Biochemist: The target is the flagellar protein FlbT: MPLMLTLKPGERVILAGAVIKNGPTVSHLQIENQVTLLRQKDILTEIEATTPCKKIYLIVQLMYIGDGLNSELAQVYWDLVRDVLTAAPSTNDLISQISAYILNSSFYPALKVAKKLILYEEELIKHATTLG

The starting nanobody, numbered sequentially along its chain, is: DVQLVESGGGVVQPGGSLRLSCVASGYTFNIYAMGWYRQAPGKEREKVAHIILRSLASYADSAKGRFTISRDESKNTVYLQMNSLRPEDTAAYYCRARDFVGNRDYWGQGTLVTVSS

Structure prediction before any mutation:
């Protein structure tokens, strides 16, 4: 089934691994086969990935837009997970969900849970810095 | 395609240091991971270190605390700083690069590191 994609002026999308930036006007595209898609609002850059949970998101993002899990991505993922669980054991439920999706090659669902993990991390940091 | 050229190998005494460089050329736009592997005579090739994007590094246990991997994307170059070298670090060191389109691996020709008195 075709996917209809409307891009705002200047909007970025990752489509089948290609980073595309739209021009100065609205574009209407029809994607005629099934490909990976990540809209601008869901794209995290390395510069933006300033926290351990954002780095987990970034690694899962690479799995999704690329060829899935491999040994290089896995080693970094598990190192990050170890660090986060050590620092904040309460993240275990969310991290377990992300890991289960990764092991089942369900990278888009994994990415969605990784977003929840970022939001949870932000709440932990906010709570810790505003108690006083 | 991508070509990788290693340099910086040589002969050094135990406790010494070497810095390996690997320059990637060709179509490098999709390269997301670079790293170093080594193979000693009679042994299987083993990972030493790799780096995802600019800064997300991981190390083999044998390398932790002694070796540092870094990447300069502006020069398409990955480095391995090897300190406190031991005779068991003697090996051919190979650069590896991985792109995320087509799941392709690229390997360099290797640079020899010899640690002996």

Structural biologist: The structures and the changes in binding all come from computation, not measurement.

Biochemist: The first candidate is I52S+S55Y, in CDR2. Binder Ile52 rests against target Ile59, Glu72, Leu73 and Val76, while Ser55 hydrogen-bonds to target Glu46. Does this make a weaker binder?

Structural biologist: Yes, it is predicted to be far weaker. No reliable pose emerges, so there are no new contacts to inspect. Losing both a hydrophobic anchor and a polar contact is a plausible cause.

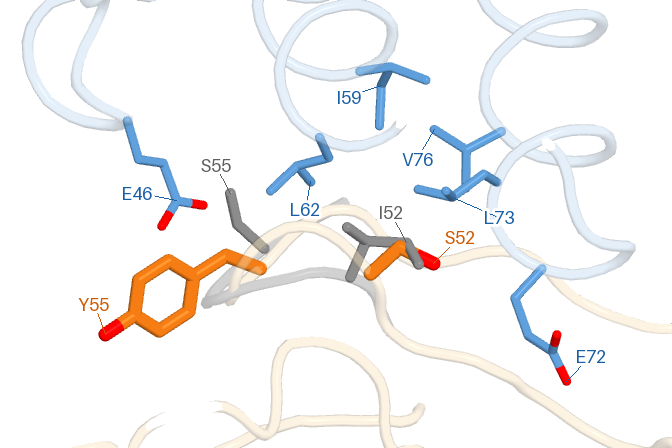
I52S+S55Y on the earlier pose near target Glu46, Ile59 and Val76, with old side chains gray, new ones orange and target residues blue. In every panel, a dashed line is a polar contact in that particular model; some don't hold up in repeat predictions, and the text doesn't count them.

Biochemist: Binder Leu56 touches target Lys55 and Ile59, and Arg98 in CDR3 meets target Asn70 and pairs with Glu72. Does L56E+R98G weaken or strengthen the grip?

Structural biologist: It greatly weakens the predicted grip, again leaving no trustworthy pose. Putting a charge beside a hydrophobic surface could hurt, as could deleting a salt bridge.

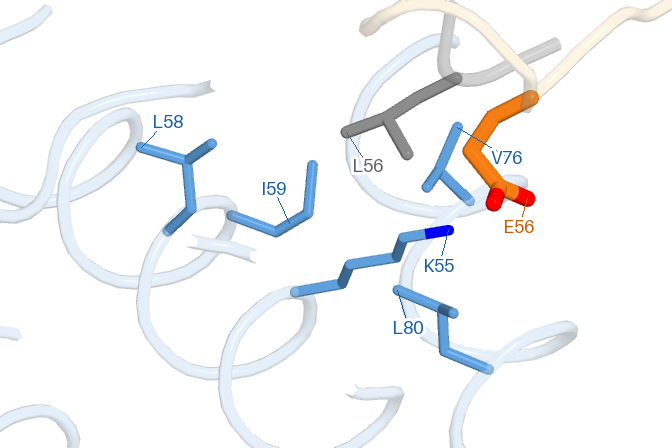
L56E beside target Lys55, Ile59 and Val76.

Biochemist: Binder Ser58 hydrogen-bonds to target Asp79, and Gly102 in CDR3 grazes target Asp67. How does S58Y+G102E alter the interaction?

Structural biologist: The modelled interaction is enhanced, so this becomes the baseline. Tyr58 lies against target Gln75 and Asp79, while Glu102 finds no lasting partner. Binder Asn103 gains a hydrogen bond to target Asp67, and binder Tyr37 loses one to Glu72. The ring's broader contact may explain the gain, though neither change is tested alone.

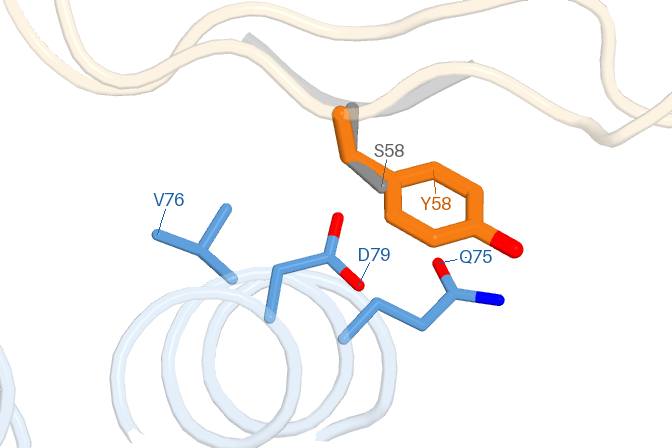
S58Y with target Gln75, Val76 and Asp79.

Biochemist: Binder Tyr32 in CDR1 hydrogen-bonds to target Asn70, and Arg96 in CDR3 forms a salt bridge with target Glu72. Does Y32T+R96L make it stick better?

Structural biologist: No, predicted binding is much worse. The binder shifts, with Thr32 against target Glu46, Leu96 making no stable contact, and its Leu53 leaving target Leu62. The lost polar links may help set its orientation.

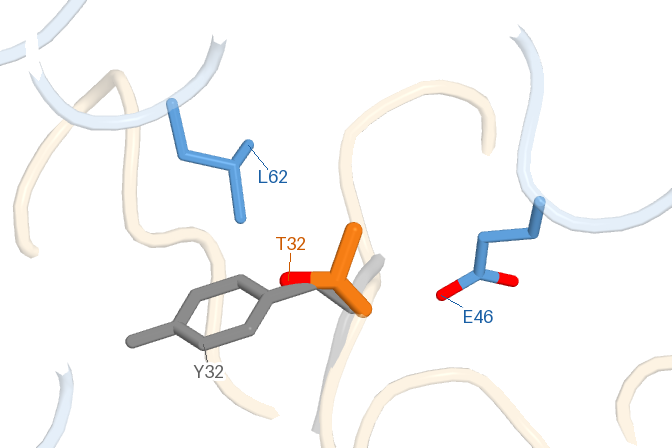
Y32T near target Glu46 and Leu62, with the old binder laid onto the new pose.

Biochemist: Binder Leu53 in CDR2 nestles against target Glu46, Leu58 and Leu62, and Tyr58 covers target Gln75 and Asp79. Does L53G+Y58S cost us anything?

Structural biologist: Yes, a great deal of predicted binding. Gly53 only skims target Glu46, and Ser58 recovers its hydrogen bond to Asp79. That bond probably cannot replace the surface buried by two larger side chains.

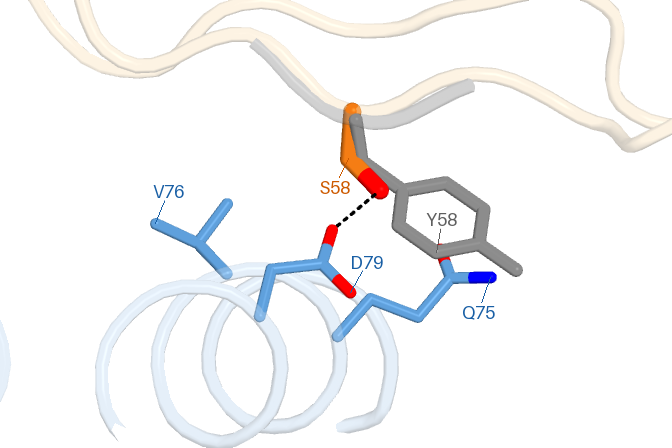
Y58S facing target Gln75, Val76 and Asp79.

Biochemist: L56Y+Y58F replaces the leucine on target Lys55 and Ile59 and the tyrosine on Gln75 and Asp79. Is that favourable or unfavourable?

Structural biologist: Unfavourable, by the prediction. In a shifted pose, Tyr56 touches target Val76, and Phe58 meets target Glu72, Gln75 and Val76. Hydrogen bonds to target Asn70 and Gln75 disappear, so the rearrangement may cost more than the rings return.

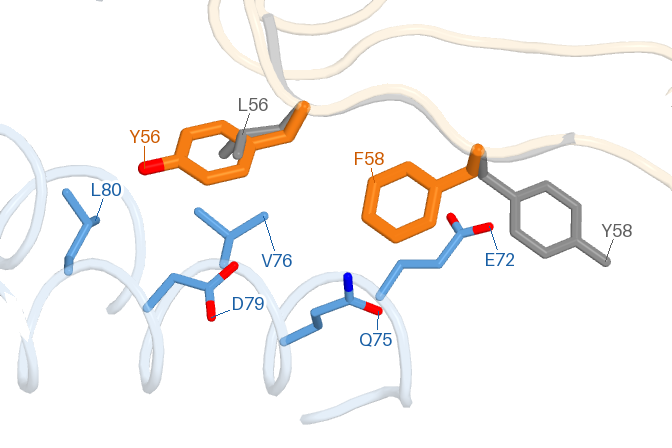
L56Y+Y58F near target Glu72, Gln75 and Val76, with the old binder laid onto the new pose.

Biochemist: L56Y+R96Y changes that same leucine, along with the arginine paired with target Glu72. Is this a weaker binder?

Structural biologist: Yes, it is expected to be weaker. Tyr56 reaches target Val76, Asp79 and Leu80 and hydrogen-bonds to Asp83, but Tyr96 hardly meets Glu72, and the pose moves. The missing salt bridge is one suspect, although both candidates with L56Y shift.

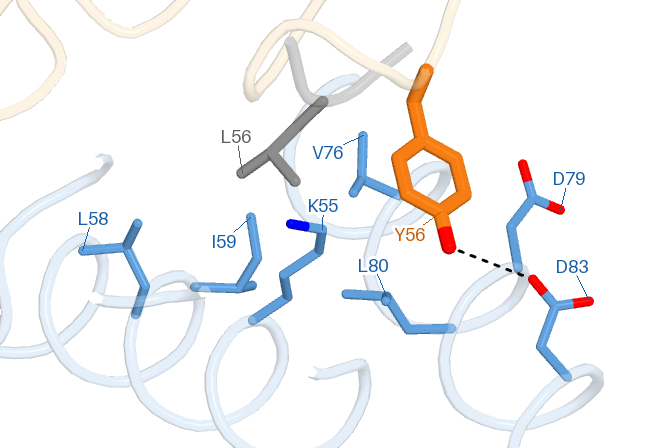
L56Y among target Val76, Asp79, Leu80 and Asp83.

Biochemist: L56V+R96S puts smaller residues at those same two contacts. Does it weaken or strengthen the grip?

Structural biologist: It sharply weakens the computed grip, and the binder cannot be placed with confidence. Serine cannot form the salt bridge, and valine may be too short to preserve leucine's packing.

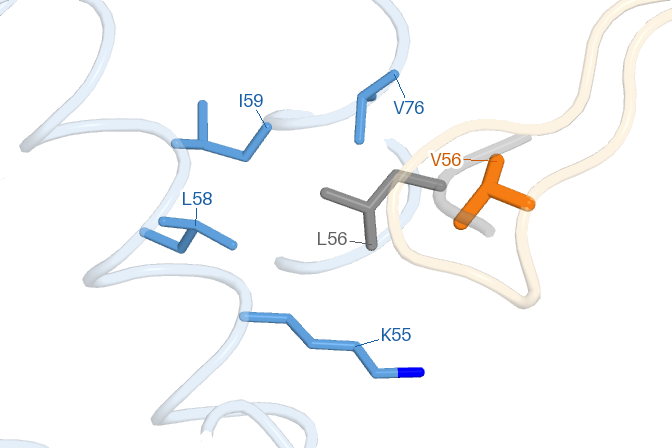
L56V near target Lys55, Leu58, Ile59 and Val76.

Biochemist: Binder Arg54 in CDR2 hydrogen-bonds through its backbone to target Glu46. How does R54Y alter the interaction?

Structural biologist: It leaves the predicted interaction about the same, and the baseline keeps arginine. Tyr54 retains the bond, although binder Ile52 loses touch with target Val76. A backbone contact presumably depends little on which side chain is attached.

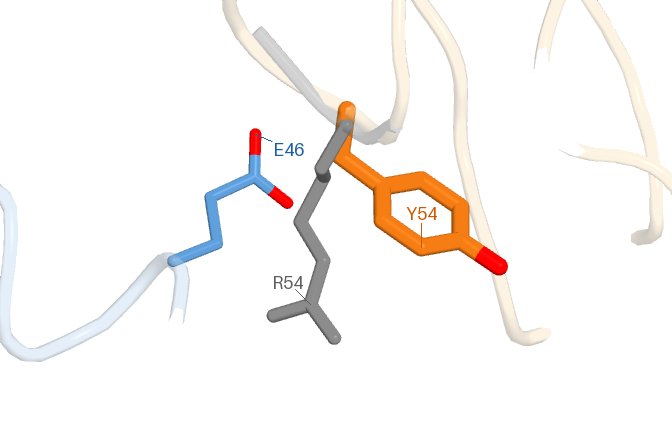
R54Y beside target Glu46.

Biochemist: Binder Leu53 sits on target Glu46, Leu58 and Leu62, and Leu56 on target Lys55 and Ile59. Does L53I+L56F make it stick better?

Structural biologist: No, modelled binding is worse. Ile53 keeps target Glu46 and Leu58 but misses Leu62, while Phe56 meets target Lys55, Val76 and Leu80. Binder Lys47 and His50 also lose hydrogen bonds. From this candidate alone, either change could be responsible.

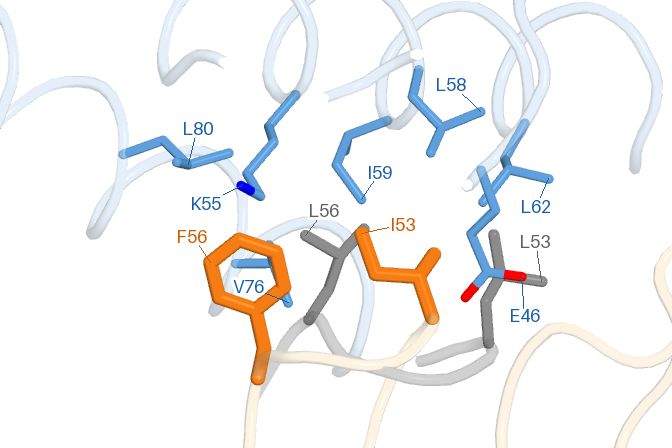
L53I+L56F with target Leu58, Leu62, Val76 and Leu80.

Biochemist: Now take L56F alone, replacing the leucine on target Lys55 and Ile59. Does it cost any binding?

Structural biologist: No, it gains predicted binding and joins the baseline. Phe56 keeps both contacts and adds target Val76 and Leu80. The ring seems to cover this hydrophobic patch well enough to outweigh the same lost hydrogen bonds. This also points to L53I as the previous liability, perhaps because isoleucine branches too near the backbone to fit.

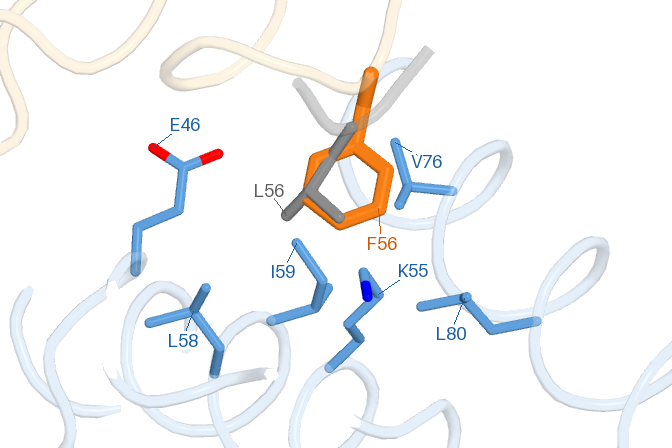
L56F among target Lys55, Ile59, Val76 and Leu80.

Biochemist: Binder Tyr58 now lies on target Gln75 and Val76 and hydrogen-bonds to Asp79. Asn103 in CDR3 touches target Asp67 and bonds to its backbone. Is Y58S+N103K favourable or unfavourable?

Structural biologist: Strongly unfavourable in the prediction. Ser58 hydrogen-bonds to target Gln75 and Asp79, and Lys103 bonds to the backbone of target Gly66 while still touching Asp67. With polar contacts surviving, the missing ring is a likely cause, though the lysine may contribute.

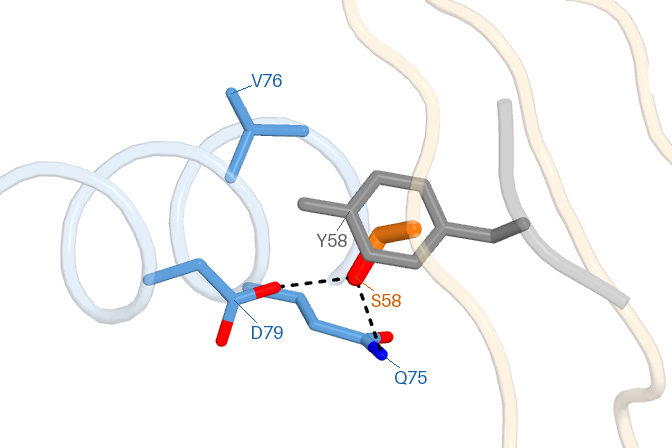
Y58S alongside target Gln75, Val76 and Asp79.

Biochemist: F56K+Y58L replaces that tyrosine and the phenylalanine spanning target Lys55, Ile59, Val76 and Leu80. Does this make a weaker binder?

Structural biologist: Yes, far weaker as modelled. Lys56 only brushes target Asp79 and Asp83, binder Leu58 keeps just Gln75, and binder Ser55 loses its bonds to Glu46. Salt bridges appear elsewhere but apparently cannot make up for the aromatic packing.

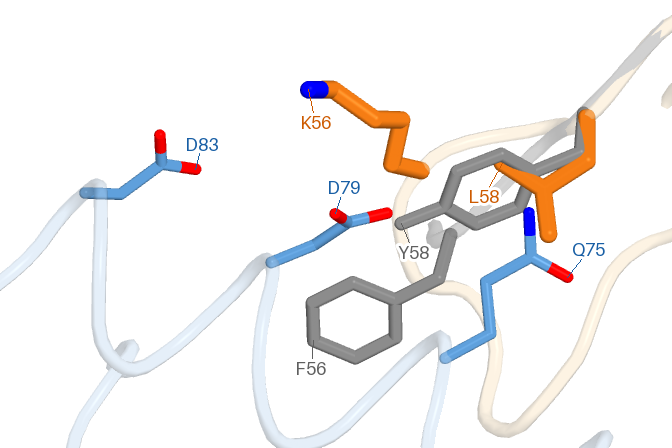
F56K+Y58L near target Gln75, Asp79 and Asp83, with the old binder laid onto the new pose.

Biochemist: L53W+F56Y enlarges that phenylalanine and the leucine on target Glu46, Leu58 and Leu62. Does the grip weaken or strengthen?

Structural biologist: It is predicted to weaken greatly. Trp53 adds target Ile59 to its contacts while Tyr56 loses it, and binder Ser55 no longer bonds to Glu46. The extra bulk may distort how the loop sits.

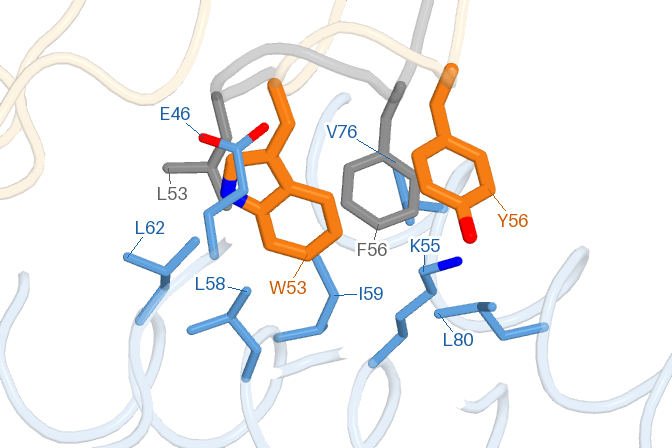
L53W+F56Y with target Glu46, Ile59, Leu62 and Val76.

Biochemist: Binder Tyr32 now touches target Leu62 and Leu73 and bonds to Asn70, while Ile52 contacts target Val76. How does Y32I+I52W alter the interaction?

Structural biologist: The computed interaction is much diminished. Ile32 moves onto target Glu46, Leu58 and Leu62, and Trp52 meets target Ile59, Glu72, Leu73 and Val76. The pose shifts, taking binder Leu53 off Glu46 and Leu62, so the new contacts seem to displace better ones.

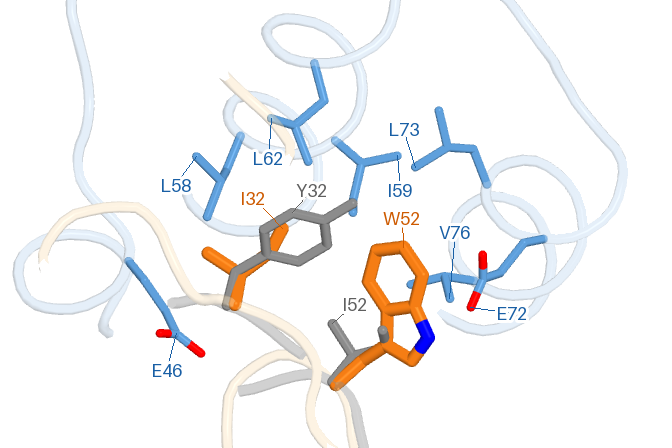
Y32I+I52W near target Glu46, Leu62 and Val76, with the old binder laid onto the new pose.

Biochemist: Binder Arg54 now has packing and a salt bridge with target Glu46 besides its backbone bond. Phe100 in CDR3 touches target Gly17 and Ile65. Does R54T+F100L make it stick better?

Structural biologist: Yes, predicted binding improves, and both changes enter the baseline. Thr54 keeps the backbone bond and packing, trading the salt bridge for another hydrogen bond to Glu46. Leu100 settles against target Leu62, Ile65 and Gly66. A short hydroxyl side chain may suit the carboxylate, and leucine may fit the helix end better, but their shares cannot be separated.

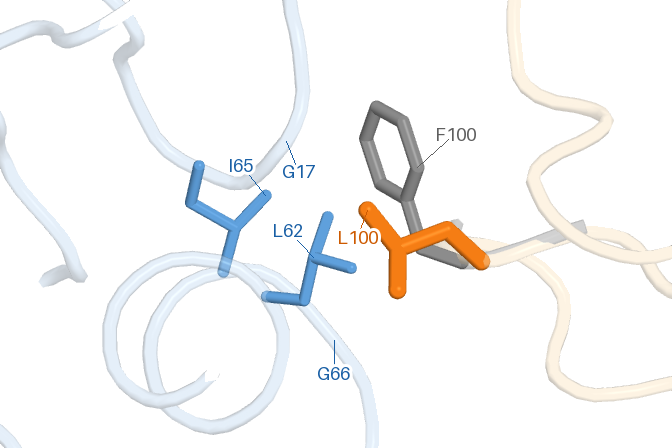
F100L with target Gly17, Leu62, Ile65 and Gly66.

Biochemist: Binder Ile52 still rests on target Val76. Does I52F cost us anything?

Structural biologist: Yes, much predicted binding is lost. Phe52 touches more of the target, namely Ile59, Leu62, Leu73 and Val76, but target Glu72 loses its salt bridge with binder Lys47 and its contact with binder His50. The ring may wedge the neighbouring surfaces apart.

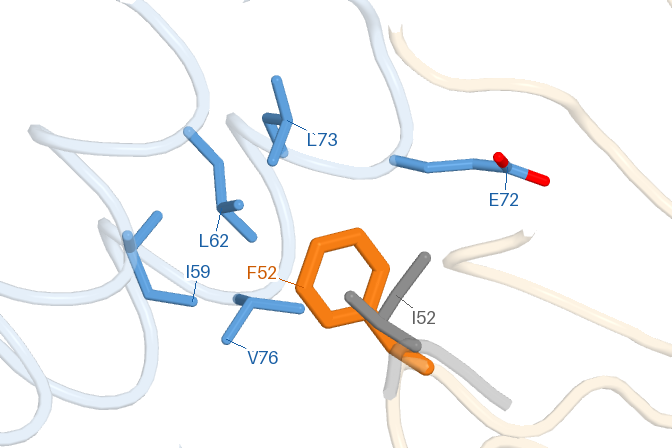
I52F among target Ile59, Leu62, Glu72, Leu73 and Val76.

Biochemist: Which design is best overall?

Structural biologist: The one carrying R54T+L56F+S58Y+F100L+G102E, which has a confidently modelled interface and is predicted to bind far better than the start: DVQLVESGGGVVQPGGSLRLSCVASGYTFNIYAMGWYRQAPGKEREKVAHIILTSFAYYADSAKGRFTISRDESKNTVYLQMNSLRPEDTAAYYCRARDLVENRDYWGQGTLVTVSS

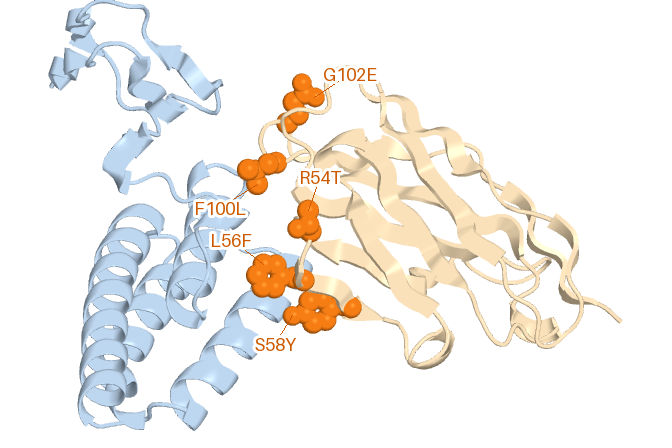
The final complex, with the target pale blue, the binder pale orange and side chains that differ from the start as orange spheres.

Biochemist: What does this target want from a binder?

Structural biologist: The predictions favour a CDR2 fitted closely to the target's helices. Binder Phe56 covers the patch around target Ile59, Val76 and Leu80, and Tyr58 combines ring packing with a hydrogen bond to target Asp79. Medium-sized aliphatic residues do best nearby: Ile52 on target Val76, and Leu53 on target Leu58 and Leu62. In CDR3, Leu100 extends the hydrophobic contact to target Ile65.

Around that core, they favour polar partners: binder Thr54 and Ser55 for target Glu46, binder Lys47 and Arg96 for Glu72, binder Tyr32 for Asn70, and binder Asn103 for Asp67. Position 54 also tolerates tyrosine.

They disfavour an aromatic ring at 52 and isoleucine at 53. Candidates that remove Tyr32, Tyr58 or Arg96, greatly resize 53, or put a charge at 56 also fare worse, though always with a second change. Extra bulk seems worthwhile only where it covers more of the target without unseating the loop.